The target is the uncharacterized protein aq_532 from Aquifex aeolicus.

Target sequence: SDYLLRAESLFSQLKDANAKEETPYLYGKVKGYYEAIKLYAVEYKEDRIKTLFTLMSKNTKKAVRGAYTEREPLTELITFEPRVYFEEYCDGIMDECFYEKHYEKEKFIELVDYFSLKRRVEFLRNHEGKYCAPFDFGMAEALFNAVSLELMQEKPDEKVLIALREKLEPILVMAEEKLRYAMKKELPCYRNRLSEHIGYWKP

Starting antibody Fv, numbered sequentially along each chain: VH: QVTLKESGPTLVKPTQTLTLTCTFSGFSLSTFGVGVAWIRQPPGKALEWLADIYWDDDEDYYPALKNRLTITKDTSKNQVVLTMTNMDPVDTATYYCARIEGYTDAQGPFDYWGQGTLVTVSS VL: EIVLTQSPDFQSVTPKEKVTITCRASQSIMNYIHWYQQKPDQYPKLLIKYASDSTSGVPSRFSGSGSGTDFTLTINSLEAEDAATYYCQQSYKLPWTFGQGTKVEIK

The two are predicted to dock like this:
Amino acid sequence: SDYLLRAESLFSQLKDANAKEETPYLYGKVKGYYEAIKLYAVEYKEDRIKTLFTLMSKNTKKAVRGAYTEREPLTELITFEPRVYFEEYCDGIMDECFYEKHYEKEKFIELVDYFSLKRRVEFLRNHEGKYCAPFDFGMAEALFNAVSLELMQEKPDEKVLIALREKLEPILVMAEEKLRYAMKKELPCYRNRLSEHIGYWKP
Amino acid sequence: QVTLKESGPTLVKPTQTLTLTCTFSGFSLSTFGVGVAWIRQPPGKALEWLADIYWDDDEDYYPALKNRLTITKDTSKNQVVLTMTNMDPVDTATYYCARIEGYTDAQGPFDYWGQGTLVTVSS
Amino acid sequence: EIVLTQSPDFQSVTPKEKVTITCRASQSIMNYIHWYQQKPDQYPKLLIKYASDSTSGVPSRFSGSGSGTDFTLTINSLEAEDAATYYCQQSYKLPWTFGQGTKVEIK
């Protein structure tokens, strides 16, 4: 659709700003949203594409601005917060009652191992993933946001969730490996951030 | 129906700080993609974008005026406020607020405008 | 900063005739150009977005074209109420900028 053609103009803006080098986290995030849009375009899901494109274009604007101002902040993390409920059932013979914990959309949560994905992305976000594995972390974060947005739908699409997870996993692994290496070797991306003065941080 | 309206002083002395409020209805700045911008137009001259603020708290400023401008929002009141310090006679203009069409592209056009308010800067 | 140069600065046109206004960008802006109409003593009104996309409530006589650096707004058959100043505006690269405007008058 015309959204894929419009994405070309966003990449032109990123190229003009040298964003791949100057703002690699945001560049990766734009790329991740683009990959998600391509998956939805195969399935012809216009409403999902509109939301993802808006996020893509916003992160493009932030990347271009950041490239010229030497600032690269963390941007949106979108998490699905399922309602939890308990179902009581009682064994009349044994006169015992048990509670069973359930989540809304439990089968979709299990299909993509959502809570594990969330924990892994949050770990990267909280432990200098932006600095030690910027491109891979940005891309993984965008794909994770796409998973969250799909889970928020009244009727999540299983095929799309599987496709998103399959694209996300290798990127997330790469980001985790880069961060683990940086932590083990105490590389500047990790060590310098731990020692920075709060008053000298750039916003 | 989407409407925006600018309010604030119409006369300001040089060096004073201008505070303008944009009050809008028919949309919310908490709605995904939406932004509000300030644009000014000196008498008989072209339009000049000043600043904008978005649903996700992102802010942009015209670089030459960045040190003089602050844009804030109060989503619960449907208001956006522009503060411009150290006013000068060259800042005499009609000031508009406008909605940024964001639900198709976060870099969208200004699709709805307020009526504008003339601010005159003189002794 | 991307400079938008409009041509002509003004034109006086007989009713029902065709009006053509051009906007040239100092660099490629793809299709991130938007057109506004500002009637005397009024606020601007969005006419065309993304070079060629019409907006709701805008008469069909208004159309836009172009890509890259050269863009055109066309009024196929000028009406009396079309007397106004027209502005192009880019949203490709911050800061957002406007052309200097083109004033259209009824002859």
């Amino acid at each position: 659709s015309d959204y894929l053609l419009r994405a070309e103009s966003l990449f032109s803006q990123l190229k003009d700003a040298n964003a791949k080098e100057e703002t690699p986290y945001l560049y990766g995030k734009v790329k991740g949203y683009y990959e998600a849009i391509k998956l939805y375009a195969v399935e012809y899901k216009e409403d999902r594409i509109k939301t993802l494109f808006t996020l893509m274009s916003k992160n493009t604007k932030k990347a271009v601005r950041g490239a010229y101002t030497e600032r690269e902040p963390l941007t949106e993390l979108i998490t699905f917060e399922p309602r939890v409920y308990f179902e009581e059932y009682c064994d009349g013979i044994m006169d015992e009652c048990f509670y069973e914990k359930h989540y809304e959309k439990e089968k979709f949560i299990e299909l993509v191992d959502y809570f594990s994905l969330k924990r892994r992305v949050e770990f990267l976000r909280n432990h200098e993933g932006k600095y030690c594995a910027p491109f891979d972390f940005g891309m993984a974060e965008a794909l994770f946001n796409a998973v969250s947005l799909e889970l928020m739908q009244e009727k999540p699409d299983e095929k799309v969730l599987i496709a998103l997870r399959e694209k996300l996993e290798p990127i997330l692994v790469m980001a985790e490996e880069k961060l683990r290496y940086a932590m083990k070797k105490e590389l500047p991306c990790y060590r310098n951030r731990l020692s920075e003065h709060i008053g000298y941080w750039k916003p | 129906q989407v409407t925006l309206k600018e309010s604030g002083p119409t006369l300001v002395k040089p060096t004073q700080t201008l505070t303008l409020t944009c009050t809008f209805s028919g949309f919310s700045l908490s709605t995904f993609g939406v932004g509000v911008a300030w644009i000014r137009q000196p008498p008989g001259k072209a339009l000049e974008w000043l600043a904008d603020i978005y649903w996700d708290d992102d802010e942009d400023y015209y670089p030459a005026l960045k040190n003089r401008l602050t844009i804030t929002k109060d989503t619960s009141k449907n208001q956006v406020v522009l503060t411009m310090t150290n006013m000068d006679p060259v800042d005499t203009a009609t000031y508009y607020c406008a909605r940024i069409e964001g639900y198709t592209d976060a870099q969208g056009p200004f699709d709805y405008w307020g009526q504008g308010t003339l601010v005159t800067v003189s002794s | 900063e991307i400079v938008l140069t409009q041509s002509p600065d003004f034109q006086s046109v007989t009713p029902k005739e065709k009006v053509t206004i051009t906007c040239r960008a100092s660099q490629s802006i793809m299709n991130y150009i938007h057109w506004y109409q500002q009637k005397p003593d009024q606020y601007p009104k969005l006419l065309i977005k993304y070079a060629s996309d019409s907006t709701s409530g805008v008469p069909s006589r208004f159309s836009g074209s172009g890509s890259g650096t050269d863009f055109t707004l066309t009024i196929n058959s000028l009406e009396a109420e079309d007397a106004a100043t027209y502005y192009c505006q880019q949203s490709y690269k911050l800061p957002w900028t406007f052309g200097q405007g083109t004033k259209v008058e009824i002859k």

All structures and binding outcomes here are computed predictions, and none has been measured.

## Step 1

Q: What does heavy E59D/Y103W do to the starting design?

A: It makes a far poorer predicted binder. Originally, the heavy E59 backbone hydrogen-bonds to target R65, and heavy Y103 grazes target K50 and T54. The variant cannot be placed reliably on the target, so neither swap can be singled out. The start remains the parent, the best design so far, on which the next step builds.

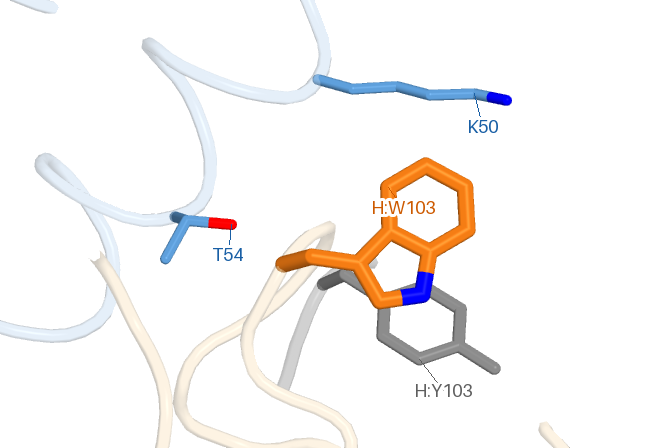
Heavy Y103W near target K50 and T54, with the old side chain gray, the new one orange and target residues blue. The close-ups each come from a single predicted structure, whose polar contacts are dashed; the text counts only contacts that most of the models share.

## Step 2

Q: How does heavy E59D/Q107E fare?

A: This pair is expected to be a much weaker binder and is dropped. In the parent, heavy Q107 hydrogen-bonds to target Q13 and rests against target K61. Glutamate adds a charge and removes a hydrogen-bond donor, but the modelled complex is too uncertain to show the consequences.

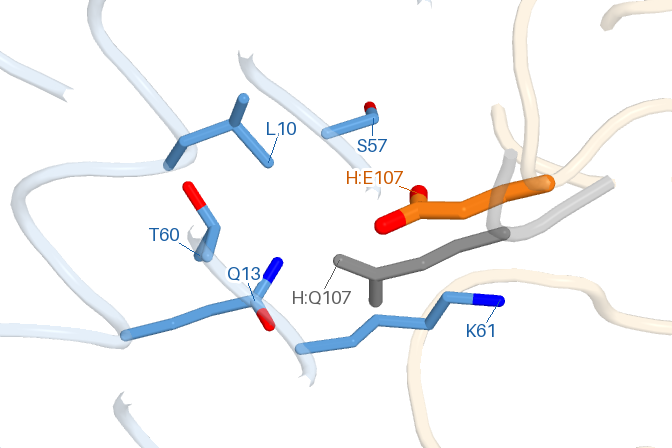
Heavy Q107E among target L10, Q13, S57, T60 and K61.

## Step 3

Q: What about heavy E59D/light W96F?

A: The result is a far poorer predicted binder, so the parent stays. Light W96 lies against target K61, and no dependable structure shows where the smaller ring goes. Heavy E59D is shared by all three pairs, which makes it a suspect, though it is not tested alone.

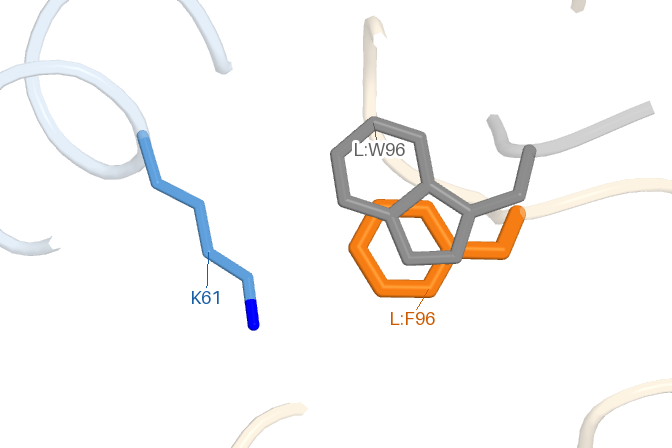
Light W96F beside target K61.

## Step 4

Q: What happens with heavy T104F?

A: It gives a far better predicted binder and becomes the parent. Threonine at this CDR-H3 position only brushes target Y3, R6, F53 and T54. Phenylalanine settles against target Y3, R6, K50 and F53, while its backbone hydrogen-bonds to target T54. The ring probably fills a patch formed by aromatics and the carbon stems of basic side chains, outweighing a lost hydrogen bond between heavy D105 and target S57.

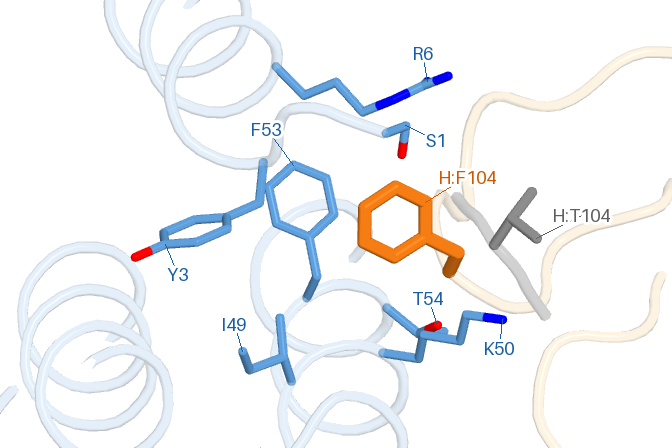
Heavy T104F with target residues including Y3, R6, K50, F53 and T54.

## Step 5

Q: How does heavy A106T compare with the parent?

A: It is expected to be a weaker binder and is set aside. Alanine in CDR-H3 fits against target S57 and K58, with a backbone hydrogen bond to S57. Threonine keeps that bond, adds another to S57 and touches target T54 and K58, while light L94 loses target R65. A branched side chain may fit awkwardly here, but the contacts do not clearly explain the decline.

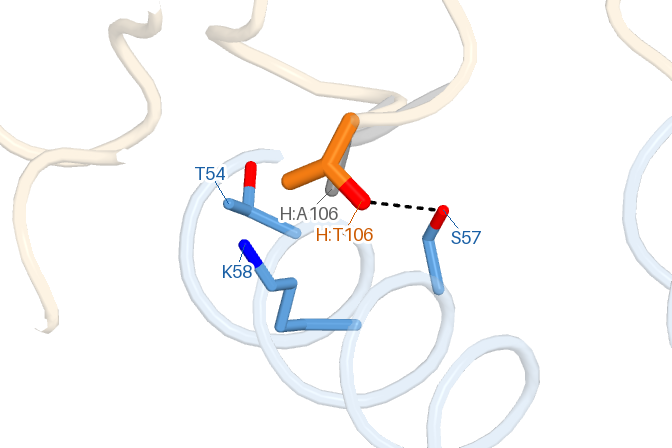
Heavy A106T near target T54, S57 and K58.

## Step 6

Q: What is the effect of light M30G?

A: Predicted binding is essentially unchanged, and the parent is kept. Methionine in CDR-L1 leans on target S9, which glycine hardly reaches. The long side chain apparently contributes little.

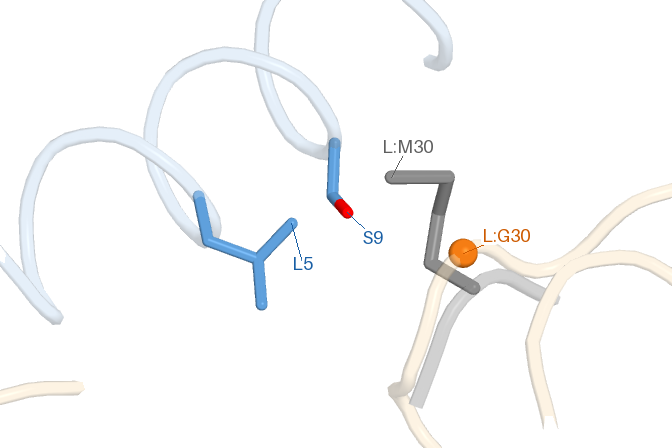
Light M30G near target L5 and S9.

## Step 7

Q: And light M30S?

A: This is a better predicted binder, and the swap is carried forward. Serine stays against target S9, as methionine does, and also hydrogen-bonds to it. Since merely removing the side chain makes little difference, the new polar contact is the likely benefit.

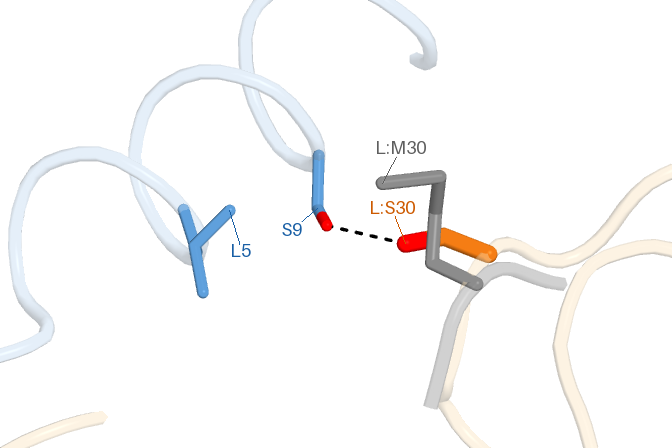
Light M30S near target L5 and S9.

## Step 8

Q: What comes of heavy G102Y?

A: The variant is expected to be a much weaker binder and is discarded. Glycine in CDR-H3 just skims target T54. Tyrosine presses on target T54 and K58 and makes a backbone hydrogen bond to T54, but heavy F104 loses target R6, K50 and F53. The added bulk seems to pull that ring from its patch.

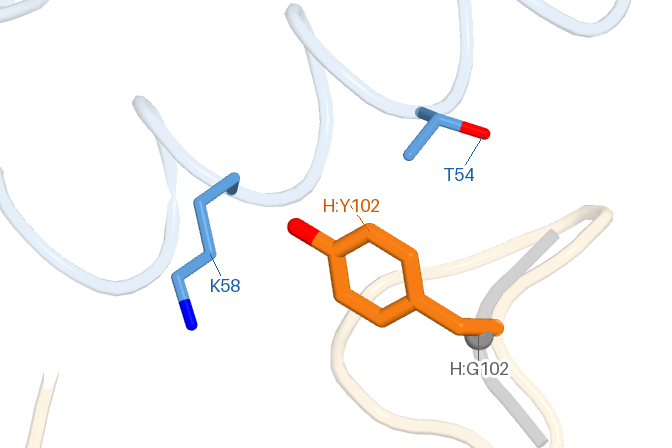
Heavy G102Y beside target T54 and K58.

## Step 9

Q: How does heavy G102T do?

A: It is a poorer predicted binder, so glycine stays. Threonine turns the faint touch on target T54 into a backbone hydrogen bond. However, heavy Y54 and W55 come off target K58, and heavy D105 off target F53, suggesting that the branched side chain disturbs nearby packing.

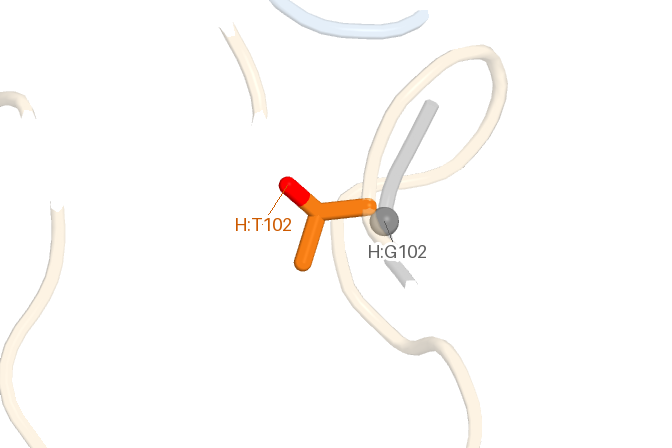
Heavy G102T, with no target residue close enough to draw.

## Step 10

Q: Where does heavy Y54W leave the design?

A: It is expected to bind about as well as the parent, which is retained. Either ring at this CDR-H2 position lies against target K58. Elsewhere, heavy Y103 gains a backbone hydrogen bond to target T54, while heavy F104 loses target Y3, R6 and F53. The contacts leave it unclear why that loss is tolerated.

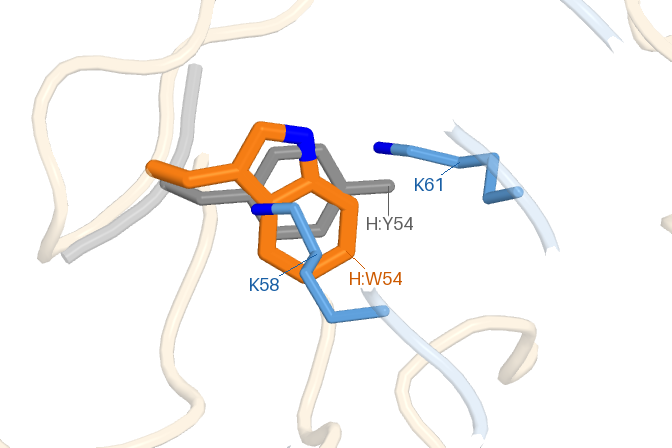
Heavy Y54W beside target K58 and K61.

## Step 11

Q: What does heavy G102A do?

A: It is expected to be a stronger binder and becomes the parent. Like glycine, alanine scarcely meets target T54. Heavy Y54 gains a hydrogen bond to target K61, while light Y32 leaves target S9 and light Y92 loses its bond to the target Q13 backbone. Direct contacts do not explain the gain. A methyl group may steady the loop without the crowding of threonine or tyrosine.

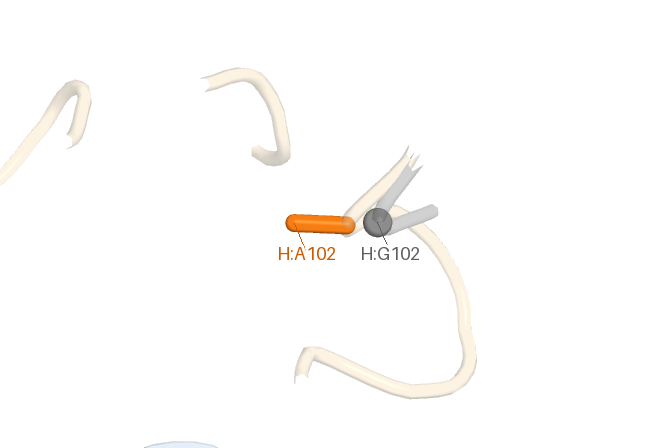
Heavy G102A, with no target residue near enough to show.

## Step 12

Q: How does heavy Y54N turn out?

A: A poorer predicted binder results, and tyrosine is kept. Tyrosine rests on target K58 and hydrogen-bonds to target K61, whereas asparagine hardly reaches either. With tryptophan tolerated earlier, the position seems to favor a large ring along the lysine stem.

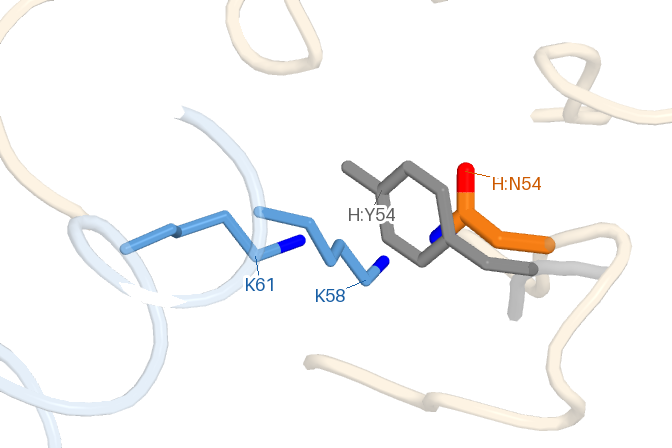
Heavy Y54N beside target K58 and K61.

## Step 13

Q: What follows from heavy A106Y?

A: It is expected to be a weaker binder, so alanine remains. Tyrosine preserves alanine's contacts with target S57 and K58 and reaches target K61. But heavy Y54 loses both lysines, and heavy W55 loses target K58. Together with the threonine result, this suggests little room beyond alanine.

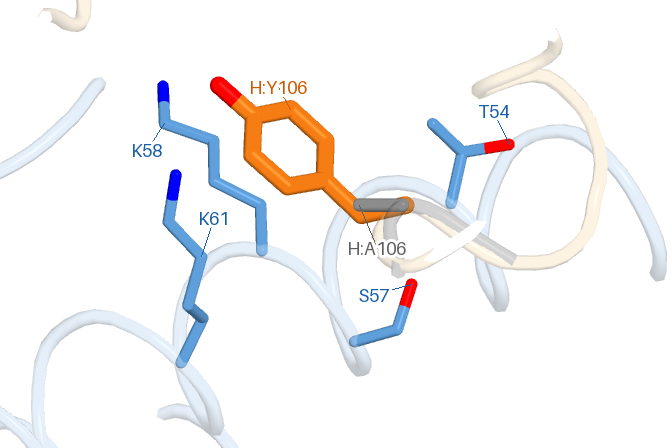
Heavy A106Y among target T54, S57, K58 and K61.

## Step 14

Q: What does heavy D58E bring?

A: It is a poorer predicted binder and is not kept. Aspartate in CDR-H2 forms salt bridges with target K58, K61 and R65. Glutamate holds the lysines but loses R65, which now lies near the like-charged heavy K66. The extra length probably misplaces the acid within this basic cluster.

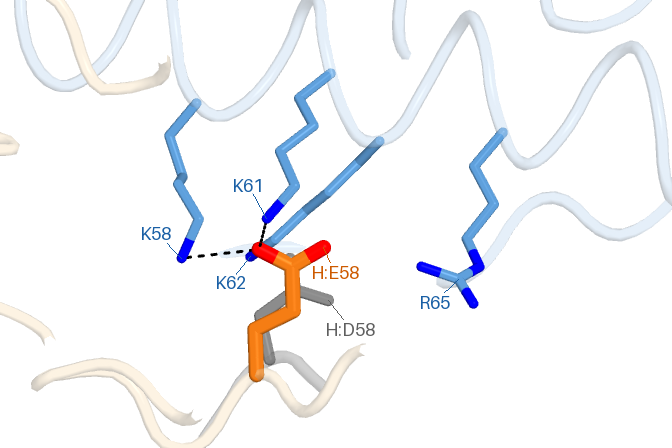
Heavy D58E among target K58, K61, K62 and R65.

## The resulting design

The best design carries heavy G102A/T104F and light M30S. It is a far better predicted binder than the start, and its interface is modelled with confidence.

Final sequence: VH: QVTLKESGPTLVKPTQTLTLTCTFSGFSLSTFGVGVAWIRQPPGKALEWLADIYWDDDEDYYPALKNRLTITKDTSKNQVVLTMTNMDPVDTATYYCARIEAYFDAQGPFDYWGQGTLVTVSS VL: EIVLTQSPDFQSVTPKEKVTITCRASQSISNYIHWYQQKPDQYPKLLIKYASDSTSGVPSRFSGSGSGTDFTLTINSLEAEDAATYYCQQSYKLPWTFGQGTKVEIK

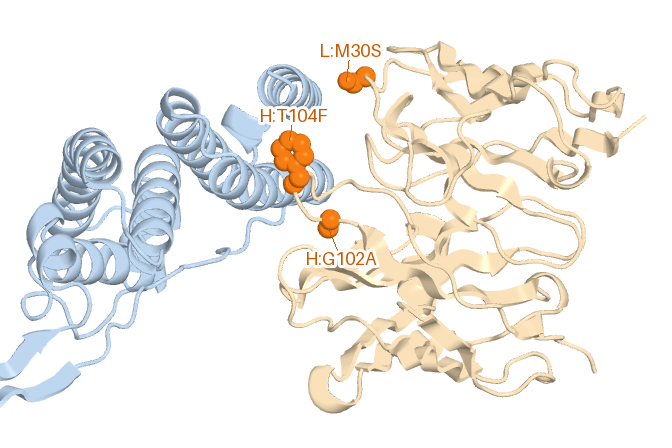
The whole final complex, with the target pale blue, the binder pale orange and side chains that differ from the start as orange spheres.

Q: What does this target want from a binder?

A: The predictions favor phenylalanine at heavy 104, lying against target Y3, R6, K50 and F53, with heavy D105 pairing with target R6. The target's basic cluster of K58, K61, K62 and R65 is met by heavy D56, D58 and D60, with aspartate preferred to glutamate at heavy 58. Aromatic rings at heavy 54, heavy 55 and light 96 lie against target K58 or K61.

Small residues are favored around these contacts: alanine at heavy 102 and 106, and serine at light 30, although its bond to target S9 is not evident in the final model. The predictions argue against bulky or branched residues at heavy 102 and 106, asparagine at heavy 54, and the pairs containing heavy E59D. A swap that adds contacts of its own can still lower predicted binding when its neighbors lose theirs.